Q: What chemical problem does this site on the Acb2/Tad1 hairpin domain-containing protein from Bacillota pose?

A: Its helices mix aromatic and aliphatic side chains with acidic and basic ones. A binder has to cover the nonpolar surface while leaving the charges paired or in water.

Q: Here is the target: MNQIIFYDSNKEQIEKYQAIRDKAKELAALIENECPDGREKSLAFTKIEEASLWANASIARNGK

And here is the starting design, an 87-residue helical minibinder: SNSRIGQDILIYITSMFLTAPPREFITDFNTIYGTLLRLARENDPDVAELLKKLKAQFDVIAKEPDDKLMKNKIEAAIQDFANLLSQ

A model of the two together, with the target as the first chain:
């Protein structure tokens, strides 16, 4: 069986995914610790998740 | 046909799988599932249904006590999701 095909990522791309993931978790942790609970805090977490998704899509597609 | 939102979601899920141990991956996927499902529904309901199937598979896989087997099962489920997207 060849490599898993759902996306063929090289080492440089994986390092970038890891870096973005680490920073997103750091930002989420800061918001969790510093912001009162409520709708705005929940929206902030959603926006971090969305930003991470689009950043990873950009990295994957730039390998064209 | 291959939808763009489906490909973007697959890219993200793959990046998580490649960067996290399997139990952490399952936890992190569950955290973002609502956001992924909303994005899918807004753009392509067929992708949303495939994502629900993947979530259901991960819920079963989460009960696997062996980390290596869990990782293999996650990989197979993501591959199934990818294959269905390309139909």
């Amino acid at each position: 069986m060849n490599q898993i095909i759902f996306y063929d990522s090289n080492k440089e791309q994986i390092e970038k995914y890891q870096a973005i993931r680490d920073k997103a978790k750091e930002l989420a942790a800061l918001i969790e610790n510093e912001c009162p609970d409520g709708r705005e805090k929940s929206l902030a977490f959603t926006k971090i998740e969305e930003a991470s998704l689009w950043a990873n899509a950009s990295i994957a597609r730039n390998g064209k | 046909s291959n939808s763009r939102i489906g490909q973007d979601i697959l890219i993200y899920i793959t990046s998580m799988f490649l960067t996290a141990p399997p139990r952490e991956f399952i936890t992190d996927f569950n955290t973002i599932y609502g956001t992924l499902l909303r994005l899918a529904r807004e753009n392509d309901p067929d992708v949303a249904e495939l994502l629900k199937k993947l979530k259901a598979q991960f819920d079963v896989i989460a009960k696997e006590p062996d980390d290596k087997l869990m990782k293999n099962k996650i990989e197979a489920a993501i591959q199934d999701f990818a294959n269905l997207l390309s139909q």

What do the comparisons rest on?

A: Both the complexes and the binding outcomes are computed, not measured. Each variant is compared with the parent, the best design up to that point, and all mutations are in the binder.

Q: Does the S15Y+L39H variant outperform the starting design at binding?

A: No, it is predicted to underperform by a wide margin, so the start remains the parent. Binder S15, in helix 1, lies against target Y17 and hydrogen-bonds to target N56, while binder L39, in helix 2, grazes target E50 and L53. The variant cannot be placed reliably on the target. Tyrosine may be too large for serine's space, but the histidine could also contribute.

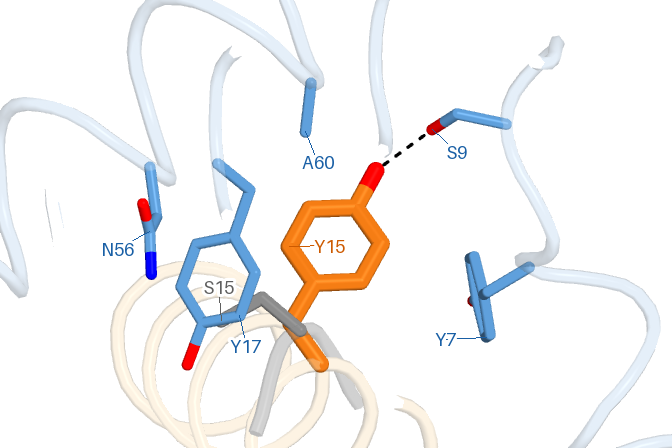
S15Y is shown with the old side chain in gray, the new one in orange, and target Y7, S9, Y17, N56 and A60 in blue. The close-ups each come from a single predicted structure, whose polar contacts are dashed; the text goes by what most predictions agree on, which may be fewer bonds.

Q: Is binding preserved in the T31H+T35L variant?

A: Yes, predicted binding is essentially preserved, and the parent stays. In helix 2, either residue at binder position 31 only brushes target E49. Leucine at 35 touches target E49 and E50 but cannot make threonine's hydrogen bond to E49, and binder R38 loses its salt bridge to target E50. Nonpolar contact may offset these polar losses.

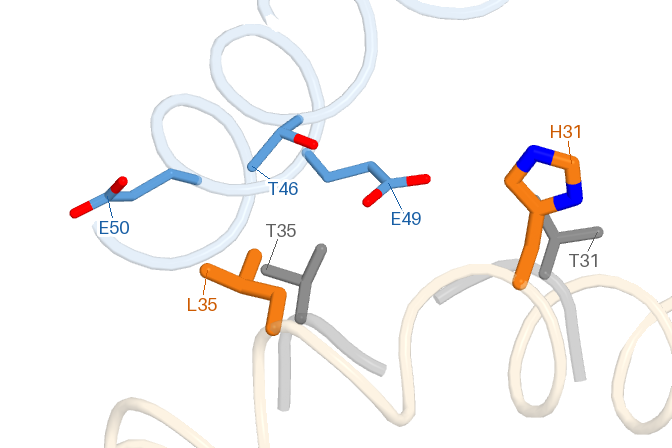
T31H+T35L is shown with target T46, E49 and E50.

Q: Rank T14V+E75K against the parent: which binds more strongly?

A: The variant appears stronger in the predictions and becomes the parent. Binder positions 14, in helix 1, and 75, in helix 4, rest against target F6 before and after. Valine replaces threonine's hydroxyl with a methyl, which may suit the ring better, and lysine offers a longer hydrocarbon stem. Neither can be credited alone. Elsewhere, binder T35 loses contact with target E50.

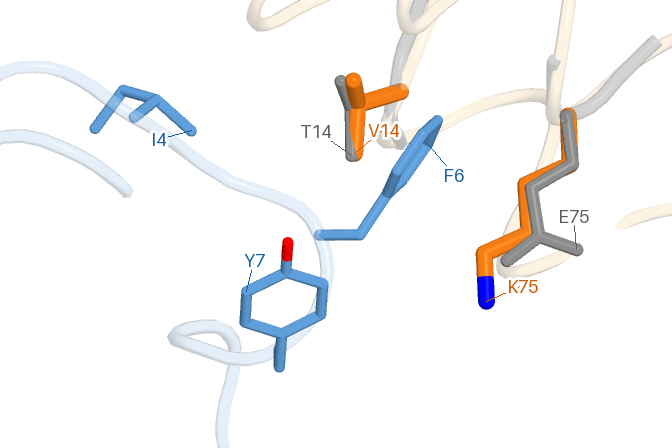
T14V+E75K is shown with target I4, F6 and Y7.

Q: Would S15D+K75D outcompete this parent for the target?

A: No, it would be expected to lose, and it is dropped. Binder D15 keeps serine's contacts with target Y17 and N56, but binder D75 leaves target F6 and only skims Q3. The binder shifts, gaining hydrogen bonds elsewhere while its I11 parts from target N56 and A57 and its L18 from target I14. Lost packing, or the cost of partly burying a carboxylate, may outweigh the new bonds.

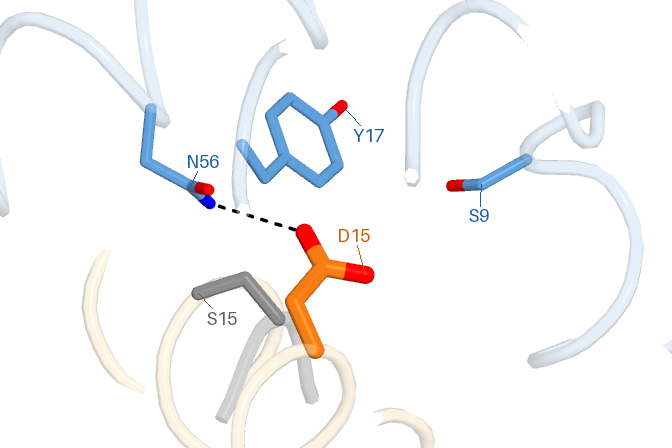
S15D is shown with target S9, Y17 and N56.

Q: Does R38A+L39A strengthen binding?

A: No, predicted binding gets far weaker, and the parent stands. In helix 2, binder R38 forms a salt bridge with target E50, and binder L39 lightly touches target E50 and L53. The alanine variant has no dependable modelled arrangement. T31H+T35L loses the same bridge at little cost, and both variants altering L39 fare very poorly, so the leucine may support the binder's fold, though nothing isolates it.

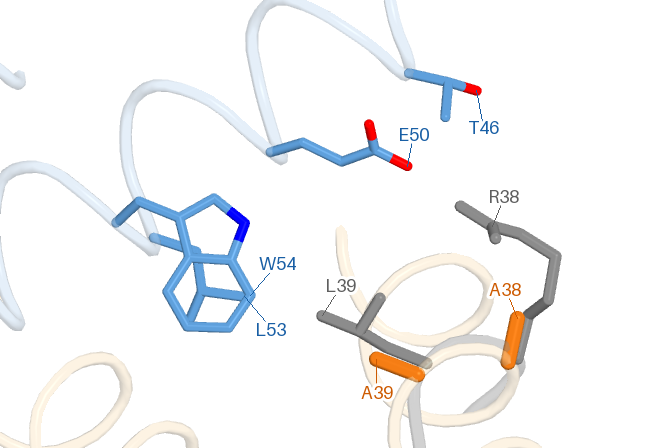
R38A+L39A is shown with target T46, E50, L53 and W54.

Q: Is binding preserved, improved or reduced following Y12W?

A: Reduced, by prediction, so tyrosine stays. Binder Y12, in helix 1, lies across target S52, L53 and N56, whereas tryptophan retains only L53. The larger ring system presumably has the wrong shape for this stretch of helix.

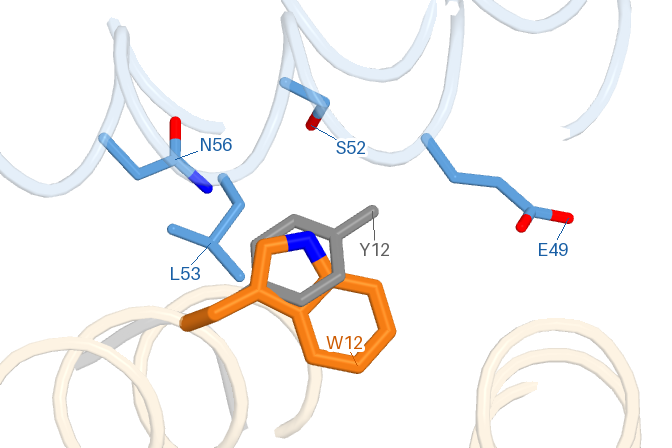
Y12W is shown with target E49, S52, L53 and N56.

Q: Does R4K+I5K outperform the parent?

A: No, it is computed to underperform and is set aside. Early in helix 1, binder R4 lies against target R61 despite their like charges, and binder I5 covers target W54. The lysines hardly reach these partners. Arginine's flat end can stack on another arginine, and isoleucine suits an aromatic face, so either loss could matter.

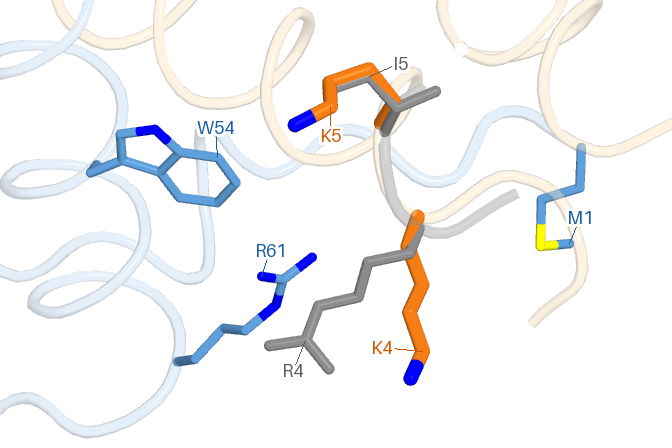
R4K+I5K is shown with target M1, W54 and R61.

Q: Is binding preserved in L18N+K75Q?

A: No, predicted binding is reduced, and neither mutation is kept. Binder L18, in helix 1, meets target I14, but the polar asparagine finds no lasting partner. Binder Q75 gives up target F6 for faint contact with N2, Q3 and I4. The binder shifts: its T19 gains a hydrogen bond to target R21, its E24 loses the bridge to that arginine, and its I11 leaves target N56 and A57. Uncovering nonpolar surface is a likely cost.

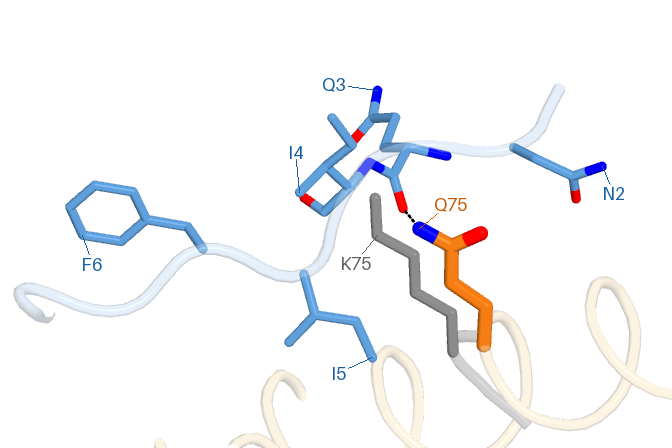
K75Q is shown with target N2, Q3, I4, I5 and F6.

Q: Which binds more strongly, T19S or the parent?

A: The parent does in the predictions, so it stays. Binder T19, in helix 1, touches target Y17 and Q18, while serine reaches only Q18. Binder M16 gains contact with target R21, but the binder also loses E24's bridge to that residue and I11's contact with target A57. Threonine's methyl probably helps seat the helix.

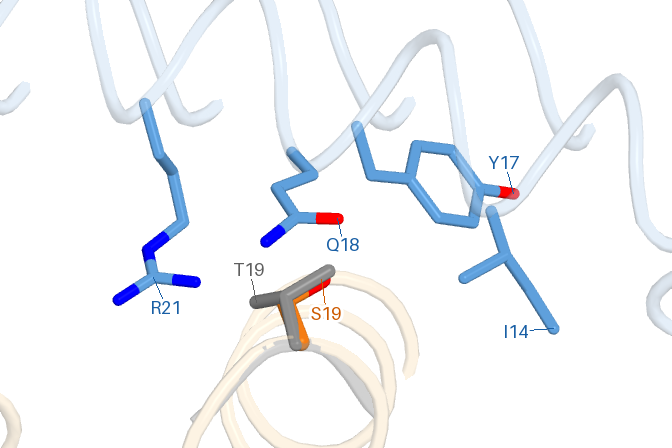
T19S is shown with target I14, Y17, Q18 and R21.

Q: Would L18V+D28E outcompete the parent?

A: No, it would be expected to lose, and it is not carried forward. The shorter binder V18 scarcely reaches target I14. In helix 2, binder E28 keeps aspartate's salt bridges to target R21 and K25, and binder T19 gains a hydrogen bond to R21. Lost nonpolar contact at 18 would fit both this variant and L18N+K75Q, although glutamate's extra flexibility could also cost something.

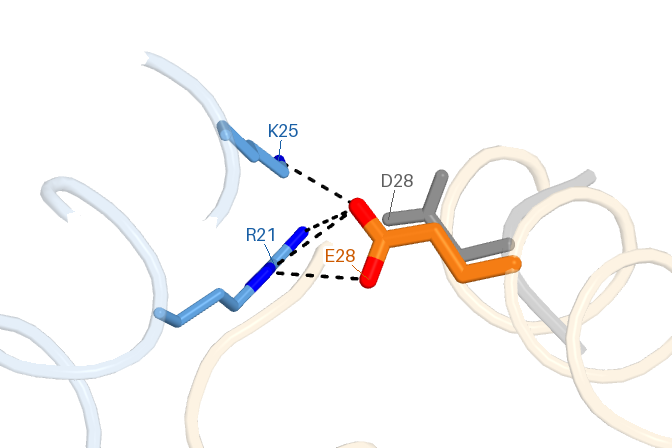
D28E is shown with target R21 and K25.

Q: Does F58M+Q79L strengthen binding?

A: Yes, it strengthens predicted binding and becomes the parent. In helix 4, binder Q79 only skims target F6 and Y7, whereas leucine settles against F6, a natural partner for a hydrocarbon side chain. Binder position 58, in helix 3, has no persistent target contact either way. Leucine offers the more visible explanation, but methionine could act through the fold.

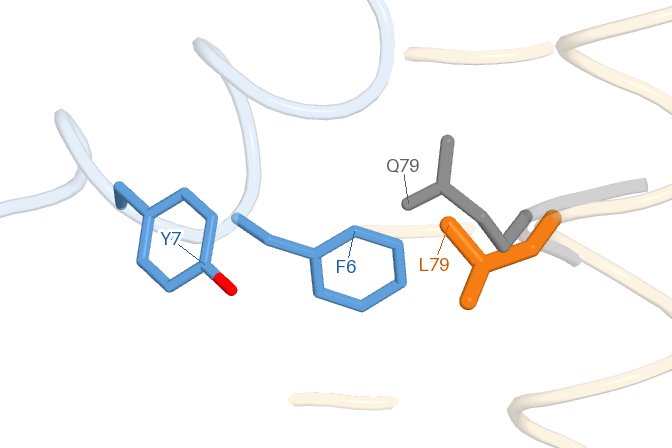
Q79L is shown with target F6 and Y7.

Q: Following Y12L+N83S, is binding preserved, improved or reduced?

A: Reduced in the models, so the parent is unchanged. Like tryptophan, leucine at binder position 12 keeps target L53 but loses S52 and N56. In helix 4, binder S83 grazes target M1, where asparagine has no stable contact, and binder I5 slips off target W54. Together with Y12W, this suggests that tyrosine's particular shape matters.

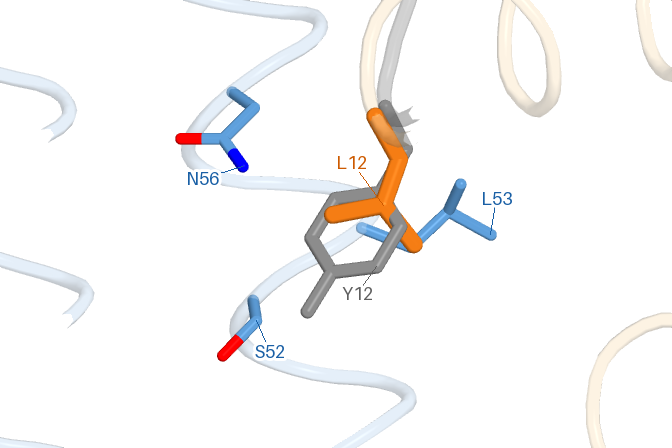
Y12L is shown with target S52, L53 and N56.

Q: Does T19I outperform the parent?

A: No, it is predicted to underperform, and threonine stays. Binder I19 keeps target Y17 and Q18 and adds R21, while binder D28 loses its salt bridge to target K25. A larger nonpolar group may disturb the neighbouring charge pairs. With serine also losing, this position seems to favor threonine's intermediate size and polarity.

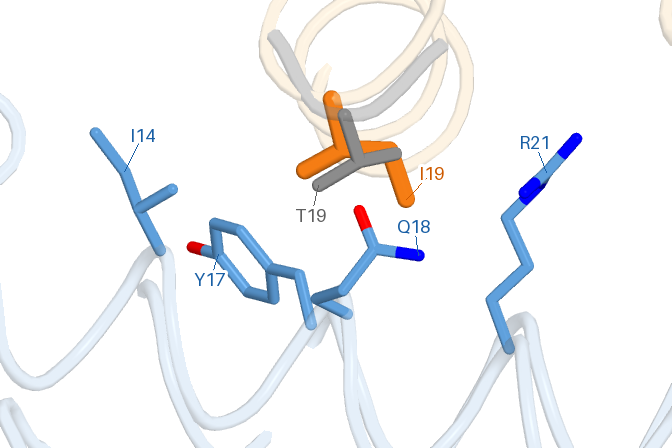
T19I is shown with target I14, Y17, Q18 and R21.

Q: Is binding preserved in L10I?

A: Yes, computed binding is essentially preserved, and the parent is retained. Binder L10, in helix 1, touches target N2, while isoleucine has no consistent partner. Binder I5 also loses target W54, and binder I11 loses target R61. These contacts apparently contribute little here.

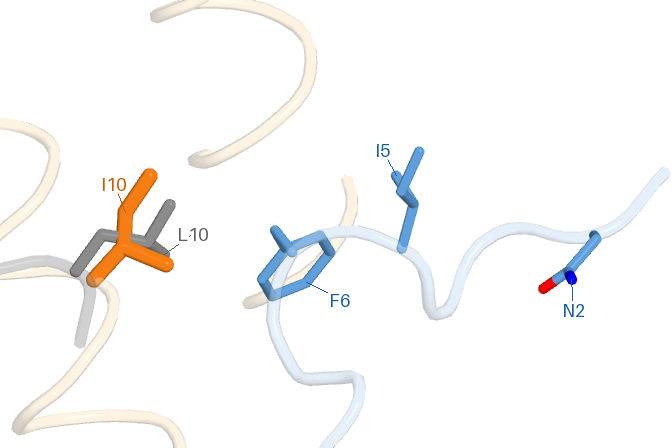
L10I is shown with target N2, I5 and F6.

Q: How does I32A rank against the parent?

A: The variant is predicted to bind more strongly and becomes the parent. Binder position 32, in helix 2, touches target E49 with either side chain. With alanine there, binder Y12 gains packing and a hydrogen bond to that glutamate, while binder T35 trades its own hydrogen bond to it for packing. Removing bulk plausibly lets the carboxylate reach tyrosine's hydroxyl.

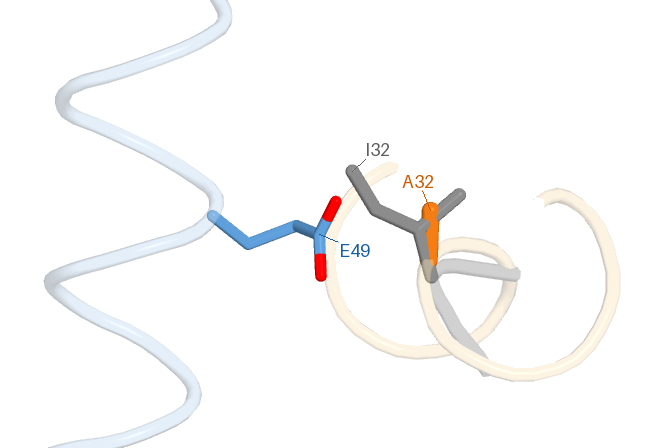
I32A is shown with target E49.

Q: Would I78T outcompete this parent?

A: Plausibly not; the predictions have them evenly matched, and isoleucine stays. Either residue at binder position 78, in helix 4, contacts target F6. Binder D8, L79 and A82 gain contact with target A57, Q3 and N2, respectively, which may compensate for threonine's smaller nonpolar surface.

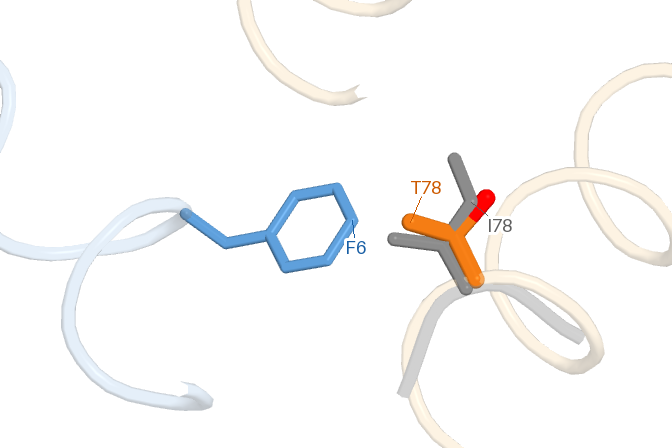
I78T is shown with target F6.

Q: Which design ranks best overall?

A: The one carrying T14V+I32A+F58M+E75K+Q79L, which is predicted to bind far better than the start, with a confidently modelled interface.

Its sequence is: SNSRIGQDILIYIVSMFLTAPPREFITDFNTAYGTLLRLARENDPDVAELLKKLKAQMDVIAKEPDDKLMKNKIKAAILDFANLLSQ

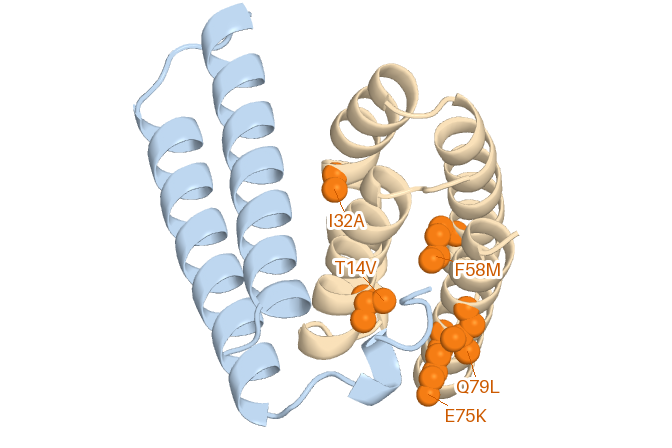
The whole final complex is shown with the target in pale blue, the binder in pale orange, and side chains that differ from the start as orange spheres.

Q: What does this target want from a binder?

A: The predictions favor hydrocarbon around target F6, supplied by binder V14, F17, I78, L79 and the stem of K75, with threonine tolerated at 78. Along binder helix 1, they favor nonpolar I11, tyrosine at 12 and threonine at 19. Paired mutations also suggest keeping a small neutral residue at 15, leucine at 18 and 39, and the R4 and I5 pair.

In the favored design, binder D8 pairs with target R61, binder E24 and D28 with target R21 and K25, and binder R38 with target E50. A small residue at binder position 32 appears to let Y12 bond to target E49.

The predictions argue against reshaping binder positions 12 or 19 and, less certainly, against bulk or charge at 15, shortening 18, aspartate or glutamine at 75, and trimming 38 and 39 together.